Student: An exposed leucine on this phage tail assembly protein meets two helices of a 79-residue minibinder. How is the interface built around it?

Target: MTDKAAQTTPAATLGDNNDRQTVTLDEPIIRGSHSIDEIQIRTPKAGELRGLSLSNLLQLDVDTLKVLLPRITAPAITELEVDNLAPADLVQLSTKVISFLVPAEKQESLIA

Starting binder: SVSPREILRAKMEILRELYRRGVQREEVERLLDELEDFMRDNDEDLDDEGESPASVRIKKFSRYIASQIESIIIAALNQ

The predicted pose of the binder on its target:
Amino acid sequence: MTDKAAQTTPAATLGDNNDRQTVTLDEPIIRGSHSIDEIQIRTPKAGELRGLSLSNLLQLDVDTLKVLLPRITAPAITELEVDNLAPADLVQLSTKVISFLVPAEKQESLIA
Amino acid sequence: SVSPREILRAKMEILRELYRRGVQREEVERLLDELEDFMRDNDEDLDDEGESPASVRIKKFSRYIASQIESIIIAALNQ
Repeated sequence: MTDKAAQTTPAATLGDNNDRQTVTLDEPIIRGSHSIDEIQIRTPKAGELRGLSLSNLLQLDVDTLKVLLPRITAPAITELEVDNLAPADLVQLSTKVISFLVPAEKQESLIA
Repeated sequence: SVSPREILRAKMEILRELYRRGVQREEVERLLDELEDFMRDNDEDLDDEGESPASVRIKKFSRYIASQIESIIIAALNQ
């Protein structure tokens, strides 16, 4: 019970945990009778970045994101859905991915 | 489609996060200044999706900034 409340509250309210964040889409993804308007995205592992161009990620390259986003999103979005993201949603998701790659230095001011 | 403005703004957010985390602050600050100056100086062309000389210059600058961020992130990950 406390684990669910703690996990839900910090992530949903602040939108930032060190290894995952919730993204609200400008244009929901339609799947039959349902729509997905929120996606959780997690930090890629270092091995998941091998074979992918960080330079292309930093240029918001859709082909690179089509490989990476299906593996690190919940619910997992498909390559076709990545192709059809609104531009603002692609930017938001890409920025979150890249921010996860920035090492968290041991900063007392943020955690204290 | 994603405009050059949105792409450069995303890179600015990444540089700000690197600065906040203390990763190579002097280099990050220099890149932030350079990026801010570039965006100010090219403001009218940042939403151009054509193949004008301004659009080419903006894409080249965007790739330059990406390569600098990449170097900083890779160095930090190898620490």

Tutor: That is target L58. Binder K11, on helix 1, hydrogen-bonds to its backbone, while A66 and I69, on helix 3, rest against it. Further along helix 1, I14 meets target I98, L18 meets target V102, and R21 hydrogen-bonds to the target backbone at S99, V102 and P103. All structures and outcomes here are computed predictions, untested by experiment.

Student: The first round changes the binder's Q to N at position 79. Does it retain less affinity?

Tutor: No, predicted affinity is about the same. The terminal glutamine has no lasting partner, and asparagine only grazes target K106. Binder V2 also picks up target L90, but the starting design remains the baseline.

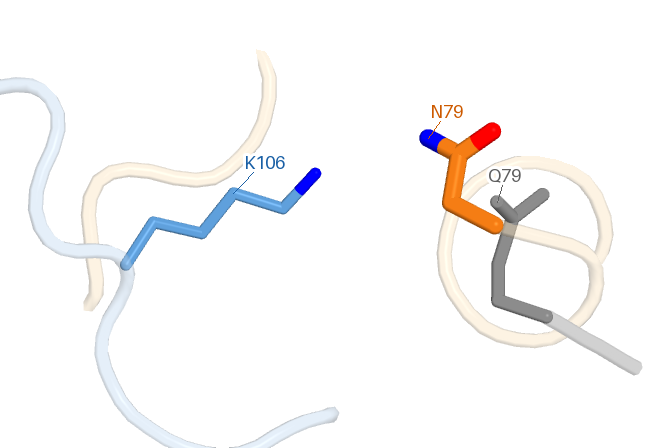
Q to N at position 79 beside target K106, with the old side chain gray, the new one orange and the target blue. The close-ups each come from a single predicted structure, whose polar contacts are dashed; the text counts only contacts that most of the models share.

Student: Do V to A at position 2 and E to F at position 70 make the association less stable?

Tutor: Yes, it is predicted to be less stable, so both are dropped. In the baseline, binder V2 lies against target P87, and binder E70 against target L54 and S55. The variant cannot be placed reliably, so no new contacts explain the loss.

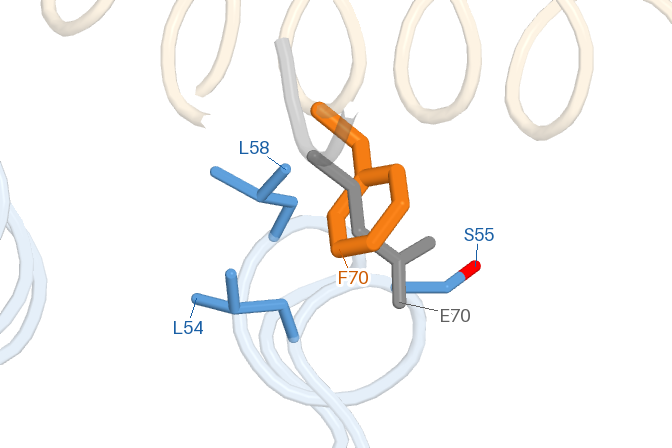
E to F at position 70, with target L54, S55 and L58.

Student: How does binding fare with S to W at position 1 and R to T at position 63?

Tutor: Modelled binding is essentially unchanged, and the baseline stays. Tryptophan loses serine's faint touch on target P87. On helix 3, threonine hydrogen-bonds to target Q59, which arginine only brushes, yet the pair brings no net benefit.

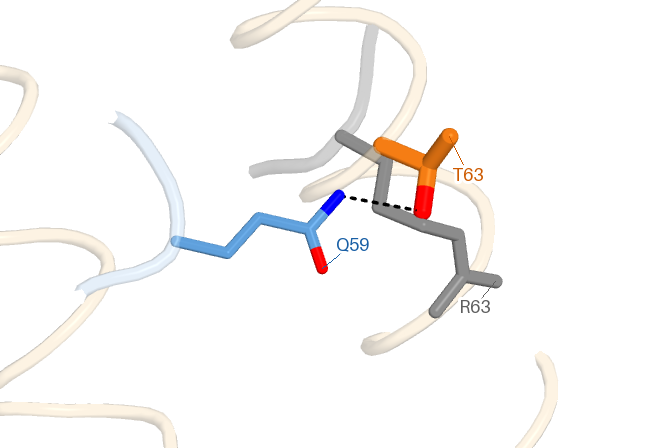
R to T at position 63, with target Q59.

Student: With E to Q at position 6 and E to M at position 17, is less affinity retained?

Tutor: No, it is predicted to hold more, and this becomes the baseline. Both sit on helix 1. Position 6 still skims target P87 but leaves V91. At 17, glutamate has no steady partner, whereas methionine settles against target S99 and V102. A flexible, nonpolar chain covering that valine plausibly helps, though neither mutation is tested alone.

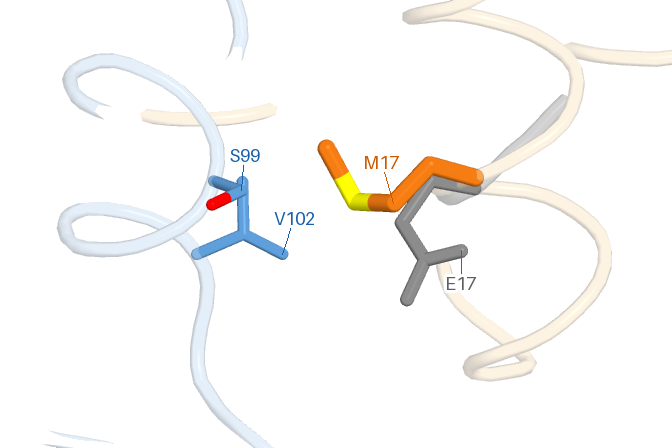
E to M at position 17, with target S99 and V102.

Student: Does R to F at position 21 destabilise the association?

Tutor: Yes, the predicted association is far less stable, and the baseline stands. Phenylalanine contacts target V102 and Q107, but its ring cannot replace arginine's hydrogen bonds to the backbone of S99 and V102, probably the main cost. Binder M17 also loses target V102, and binder A76 loses target P103.

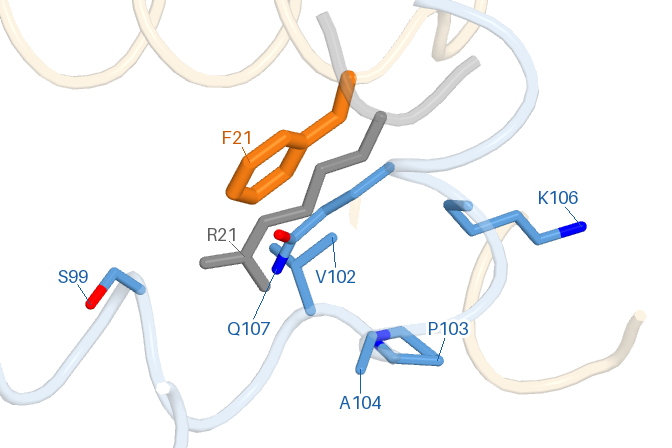
R to F at position 21, with target S99, V102, P103 and Q107.

Student: Characterise the outcome of I to R at position 14 with I to M at position 69.

Tutor: Predicted binding is greatly impaired, so neither is kept. Methionine meets target L58 as isoleucine does. Arginine keeps target I98, adds L58 and T95, and hydrogen-bonds to S94 and the backbone of L57 and L58, while contacts elsewhere shift both ways. Burying a charge among nonpolar side chains may cost more than those bonds repay, although the two mutations are not separated.

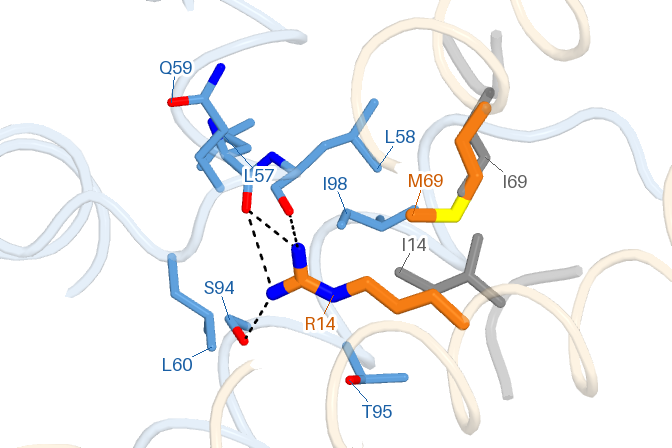
I to R at position 14 and I to M at position 69, with target L57, L58, S94, T95 and I98.

Student: Does L to Y at position 18 leave less affinity than the baseline?

Tutor: Yes, computed affinity is lower, and leucine stays. Tyrosine keeps target V102, reaches S99 and hydrogen-bonds to the backbone of I98. Other contacts appear too, but binder M17 and R21 stop packing against target V102, and binder E70 leaves target S55. The larger ring may crowd its neighbours.

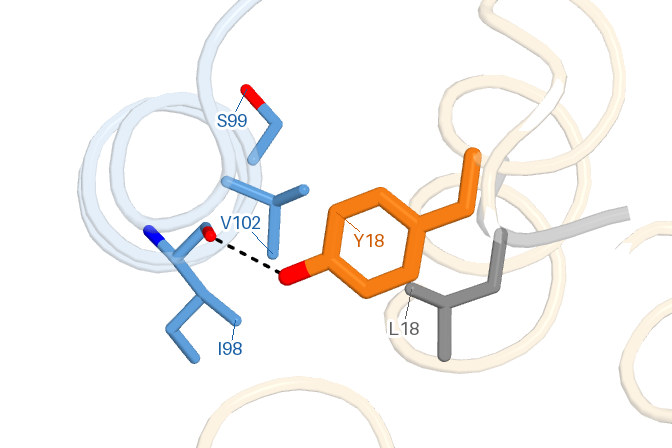
L to Y at position 18, with target I98, S99 and V102.

Student: Is the complex less stable with V to S at position 2 and R to F at position 21?

Tutor: Yes, far less stable in the prediction, and both are discarded. No trustworthy arrangement emerges to compare with valine's contact on target P87 or arginine's backbone bonds. The result does agree with the earlier loss from phenylalanine alone.

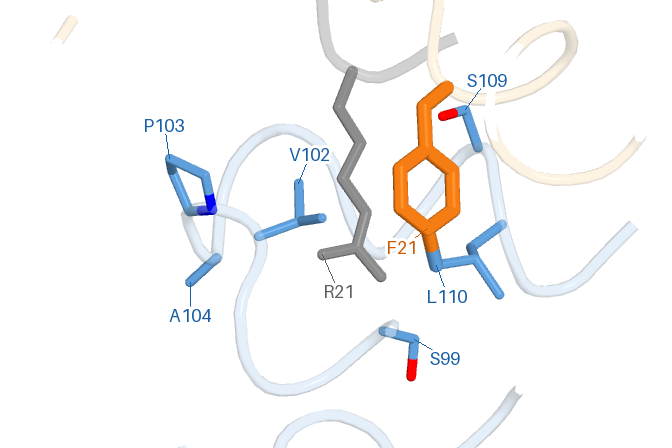
R to F at position 21, with target S99, V102, P103 and A104.

Student: What happens to binding with R to Q at position 63 and L to I at position 77?

Tutor: Predicted binding improves, and both helix 3 mutations join the baseline. Glutamine gives up arginine's glancing contact with target Q59. Leucine rests on target P103, while isoleucine only brushes L101 and P103. Binder R21 shifts its packing from target V102 to A104. These contacts do not explain the gain.

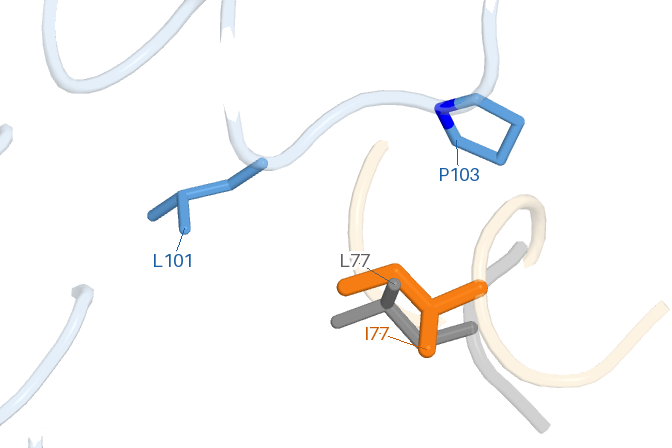
L to I at position 77, with target L101 and P103.

Student: Do R to K at position 21 and A to F at position 76 reduce affinity?

Tutor: Yes, expected affinity falls, so the baseline holds. Arginine bonds to the target backbone at S99, V102 and, through its own backbone, K106; lysine keeps only the V102 bond. Phenylalanine spreads from target P103 onto V102 and K106 but loses alanine's backbone bond to K106. Lysine may be unable to bridge what arginine's broad tip does, though the ring could share the blame.

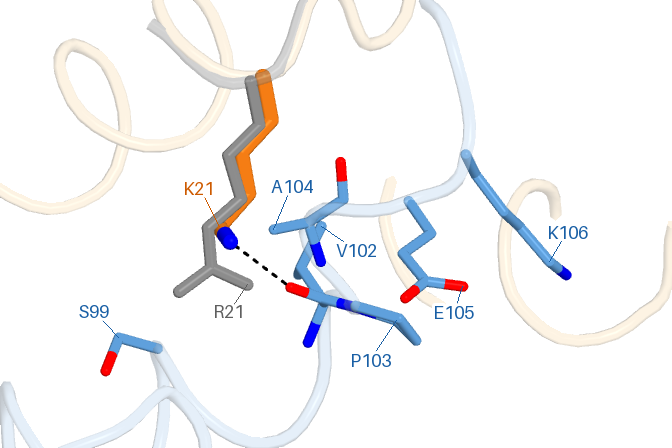
R to K at position 21, with target S99, V102, A104, E105 and K106.

Student: Do V to P at position 2 and E to Q at position 13 weaken the association?

Tutor: No, modelled stability is about the same, and neither is adopted. In the opening loop, proline trades target P87 for L60 and L90, apparently an even exchange. Position 13 stays peripheral, grazing target T95 and now V91.

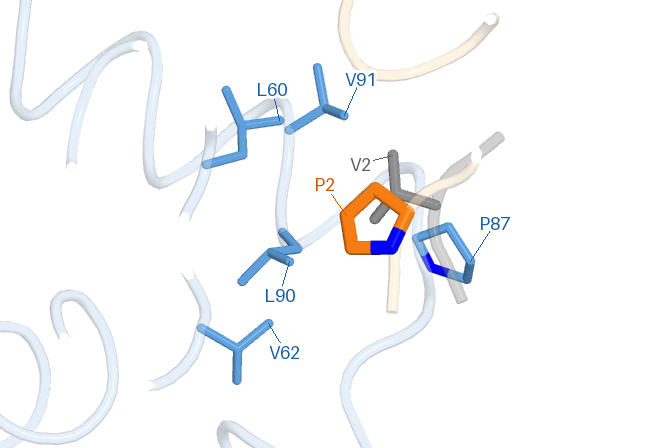
V to P at position 2, with target L60, P87 and L90.

Student: How would you describe binding after I to L at position 69?

Tutor: Much the same, by prediction, so isoleucine stays. Either side chain lies against target L58, which suggests some freedom in nonpolar shape here. Binder R21 loses its backbone bond to target K106 without evident cost.

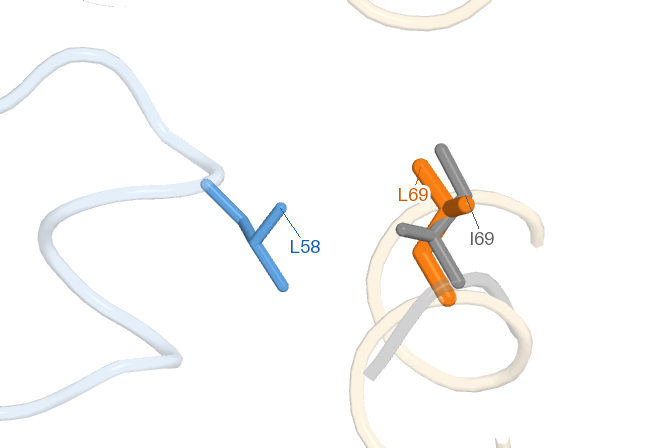
I to L at position 69, with target L58.

Student: Does the variant with K to Q at position 11 retain less affinity?

Tutor: No, its predicted affinity is higher, making it the baseline. Glutamine hydrogen-bonds to the backbone of target L58, as lysine does. Binder V2, I7 and I14 gain contacts with target L90, Q59 and L58 respectively, while binder R21 loses its backbone bond to target K106. A shorter, neutral donor may let helix 1 sit more snugly on this largely nonpolar surface.

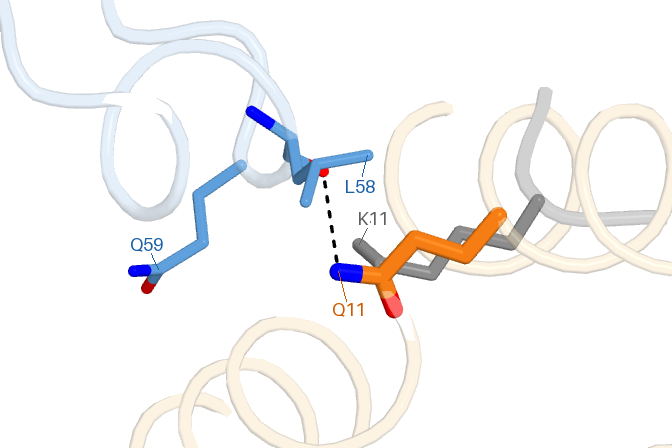
K to Q at position 11, with target L58 and Q59.

Student: Is association less stable with E to L at position 70 and A to Q at position 76?

Tutor: Yes, computed stability drops, and neither carries forward. Leucine keeps target L54 but swaps S55 for L58, while glutamine stays on target P103 as alanine does. Binder I14 loses target L58, and binder I73 loses target L54. The added leucine may compete with existing packing, but its effect is not isolated.

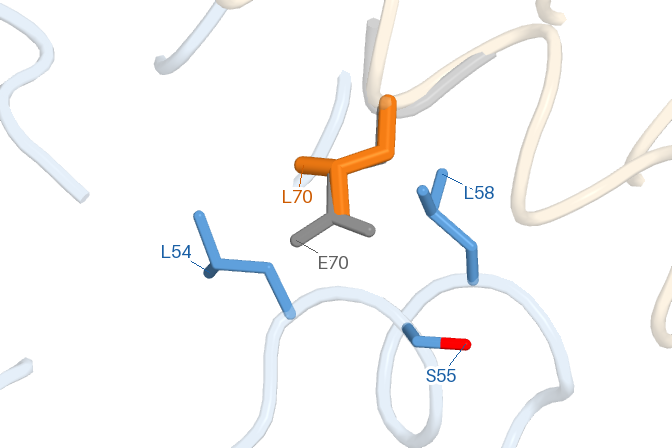
E to L at position 70, with target L54, S55 and L58.

Student: Characterise the round with V to P at position 2 and R to N at position 20.

Tutor: Predicted binding is about level, leaving the baseline in place. Proline again exchanges target P87 for L60, keeping L90. Asparagine loses arginine's slight contact with target E105, and binder E13 gains target T95. Both positions seem tolerant of these changes.

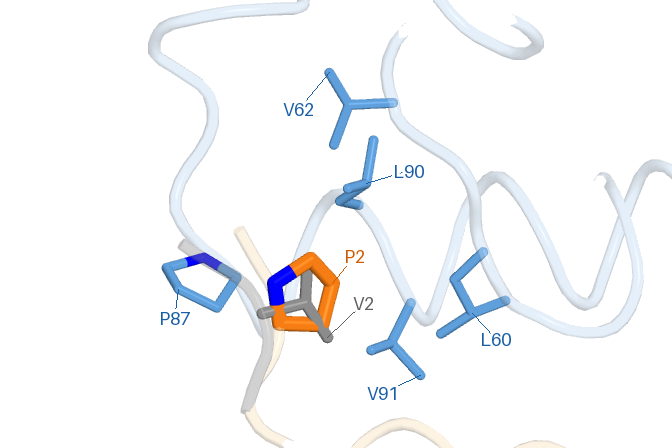
V to P at position 2, with target L60, P87 and L90.

Student: Is affinity lower with L to I at position 18 and I to L at position 69?

Tutor: No, it is modelled as about equal, so the baseline remains. Position 18 still meets target V102, and position 69 still meets target L58. Binder I73 gains target L58 as binder I7 loses target L60. Keeping size and nonpolar character appears to preserve the fit.

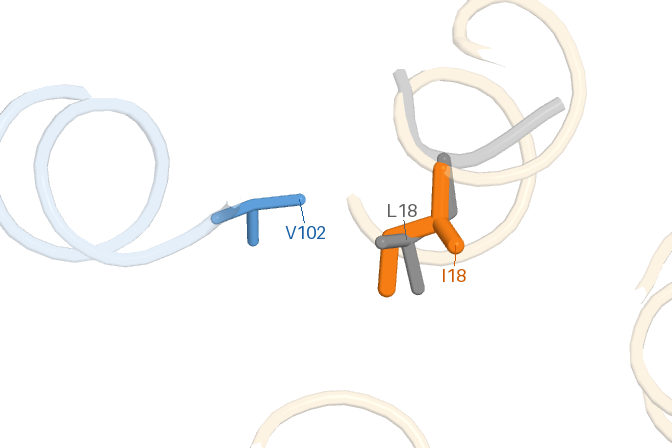
L to I at position 18, with target V102.

Student: Which design is best overall?

Tutor: The current baseline, predicted to bind far better than the start, with a confidently modelled interface. It carries E to Q at position 6, K to Q at position 11, E to M at position 17, R to Q at position 63 and L to I at position 77.

Final binder: SVSPRQILRAQMEILRMLYRRGVQREEVERLLDELEDFMRDNDEDLDDEGESPASVRIKKFSQYIASQIESIIIAAINQ

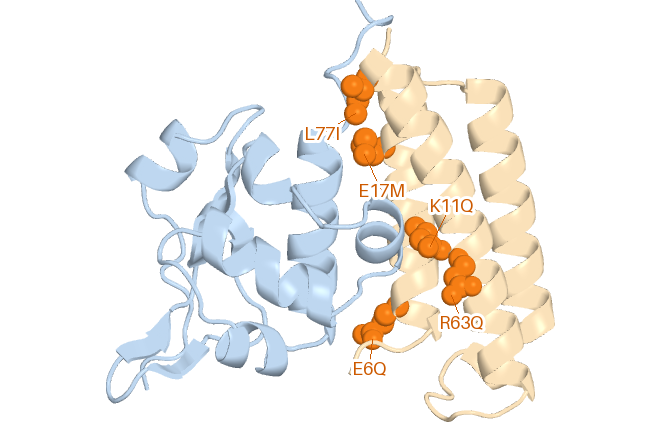
The whole final complex, with the target pale blue, the binder pale orange and side chains that differ from the start as orange spheres.

Student: So what does this target want from a binder?

Tutor: The predictions favor medium-sized nonpolar side chains along both helices: binder I14 on target L58 and I98, binder M17 and L18 on target V102, and binder I69 and I73 on target L58 and L54. They also favor hydrogen-bond donors facing the target's backbone, with glutamine preferred over lysine at binder position 11, and arginine at 21, where every variant replacing it does worse. The binder's Q6, M17, Q63 and I77 are supported only in pairs.

They argue against aromatic rings at binder positions 18 and 21. Less certainly, because these mutations come paired, they disfavor a charge at 14, a nonpolar replacement for glutamate at 70, and bulk in place of alanine at 76. Extra contacts appear to be worth little when they disturb the existing fit.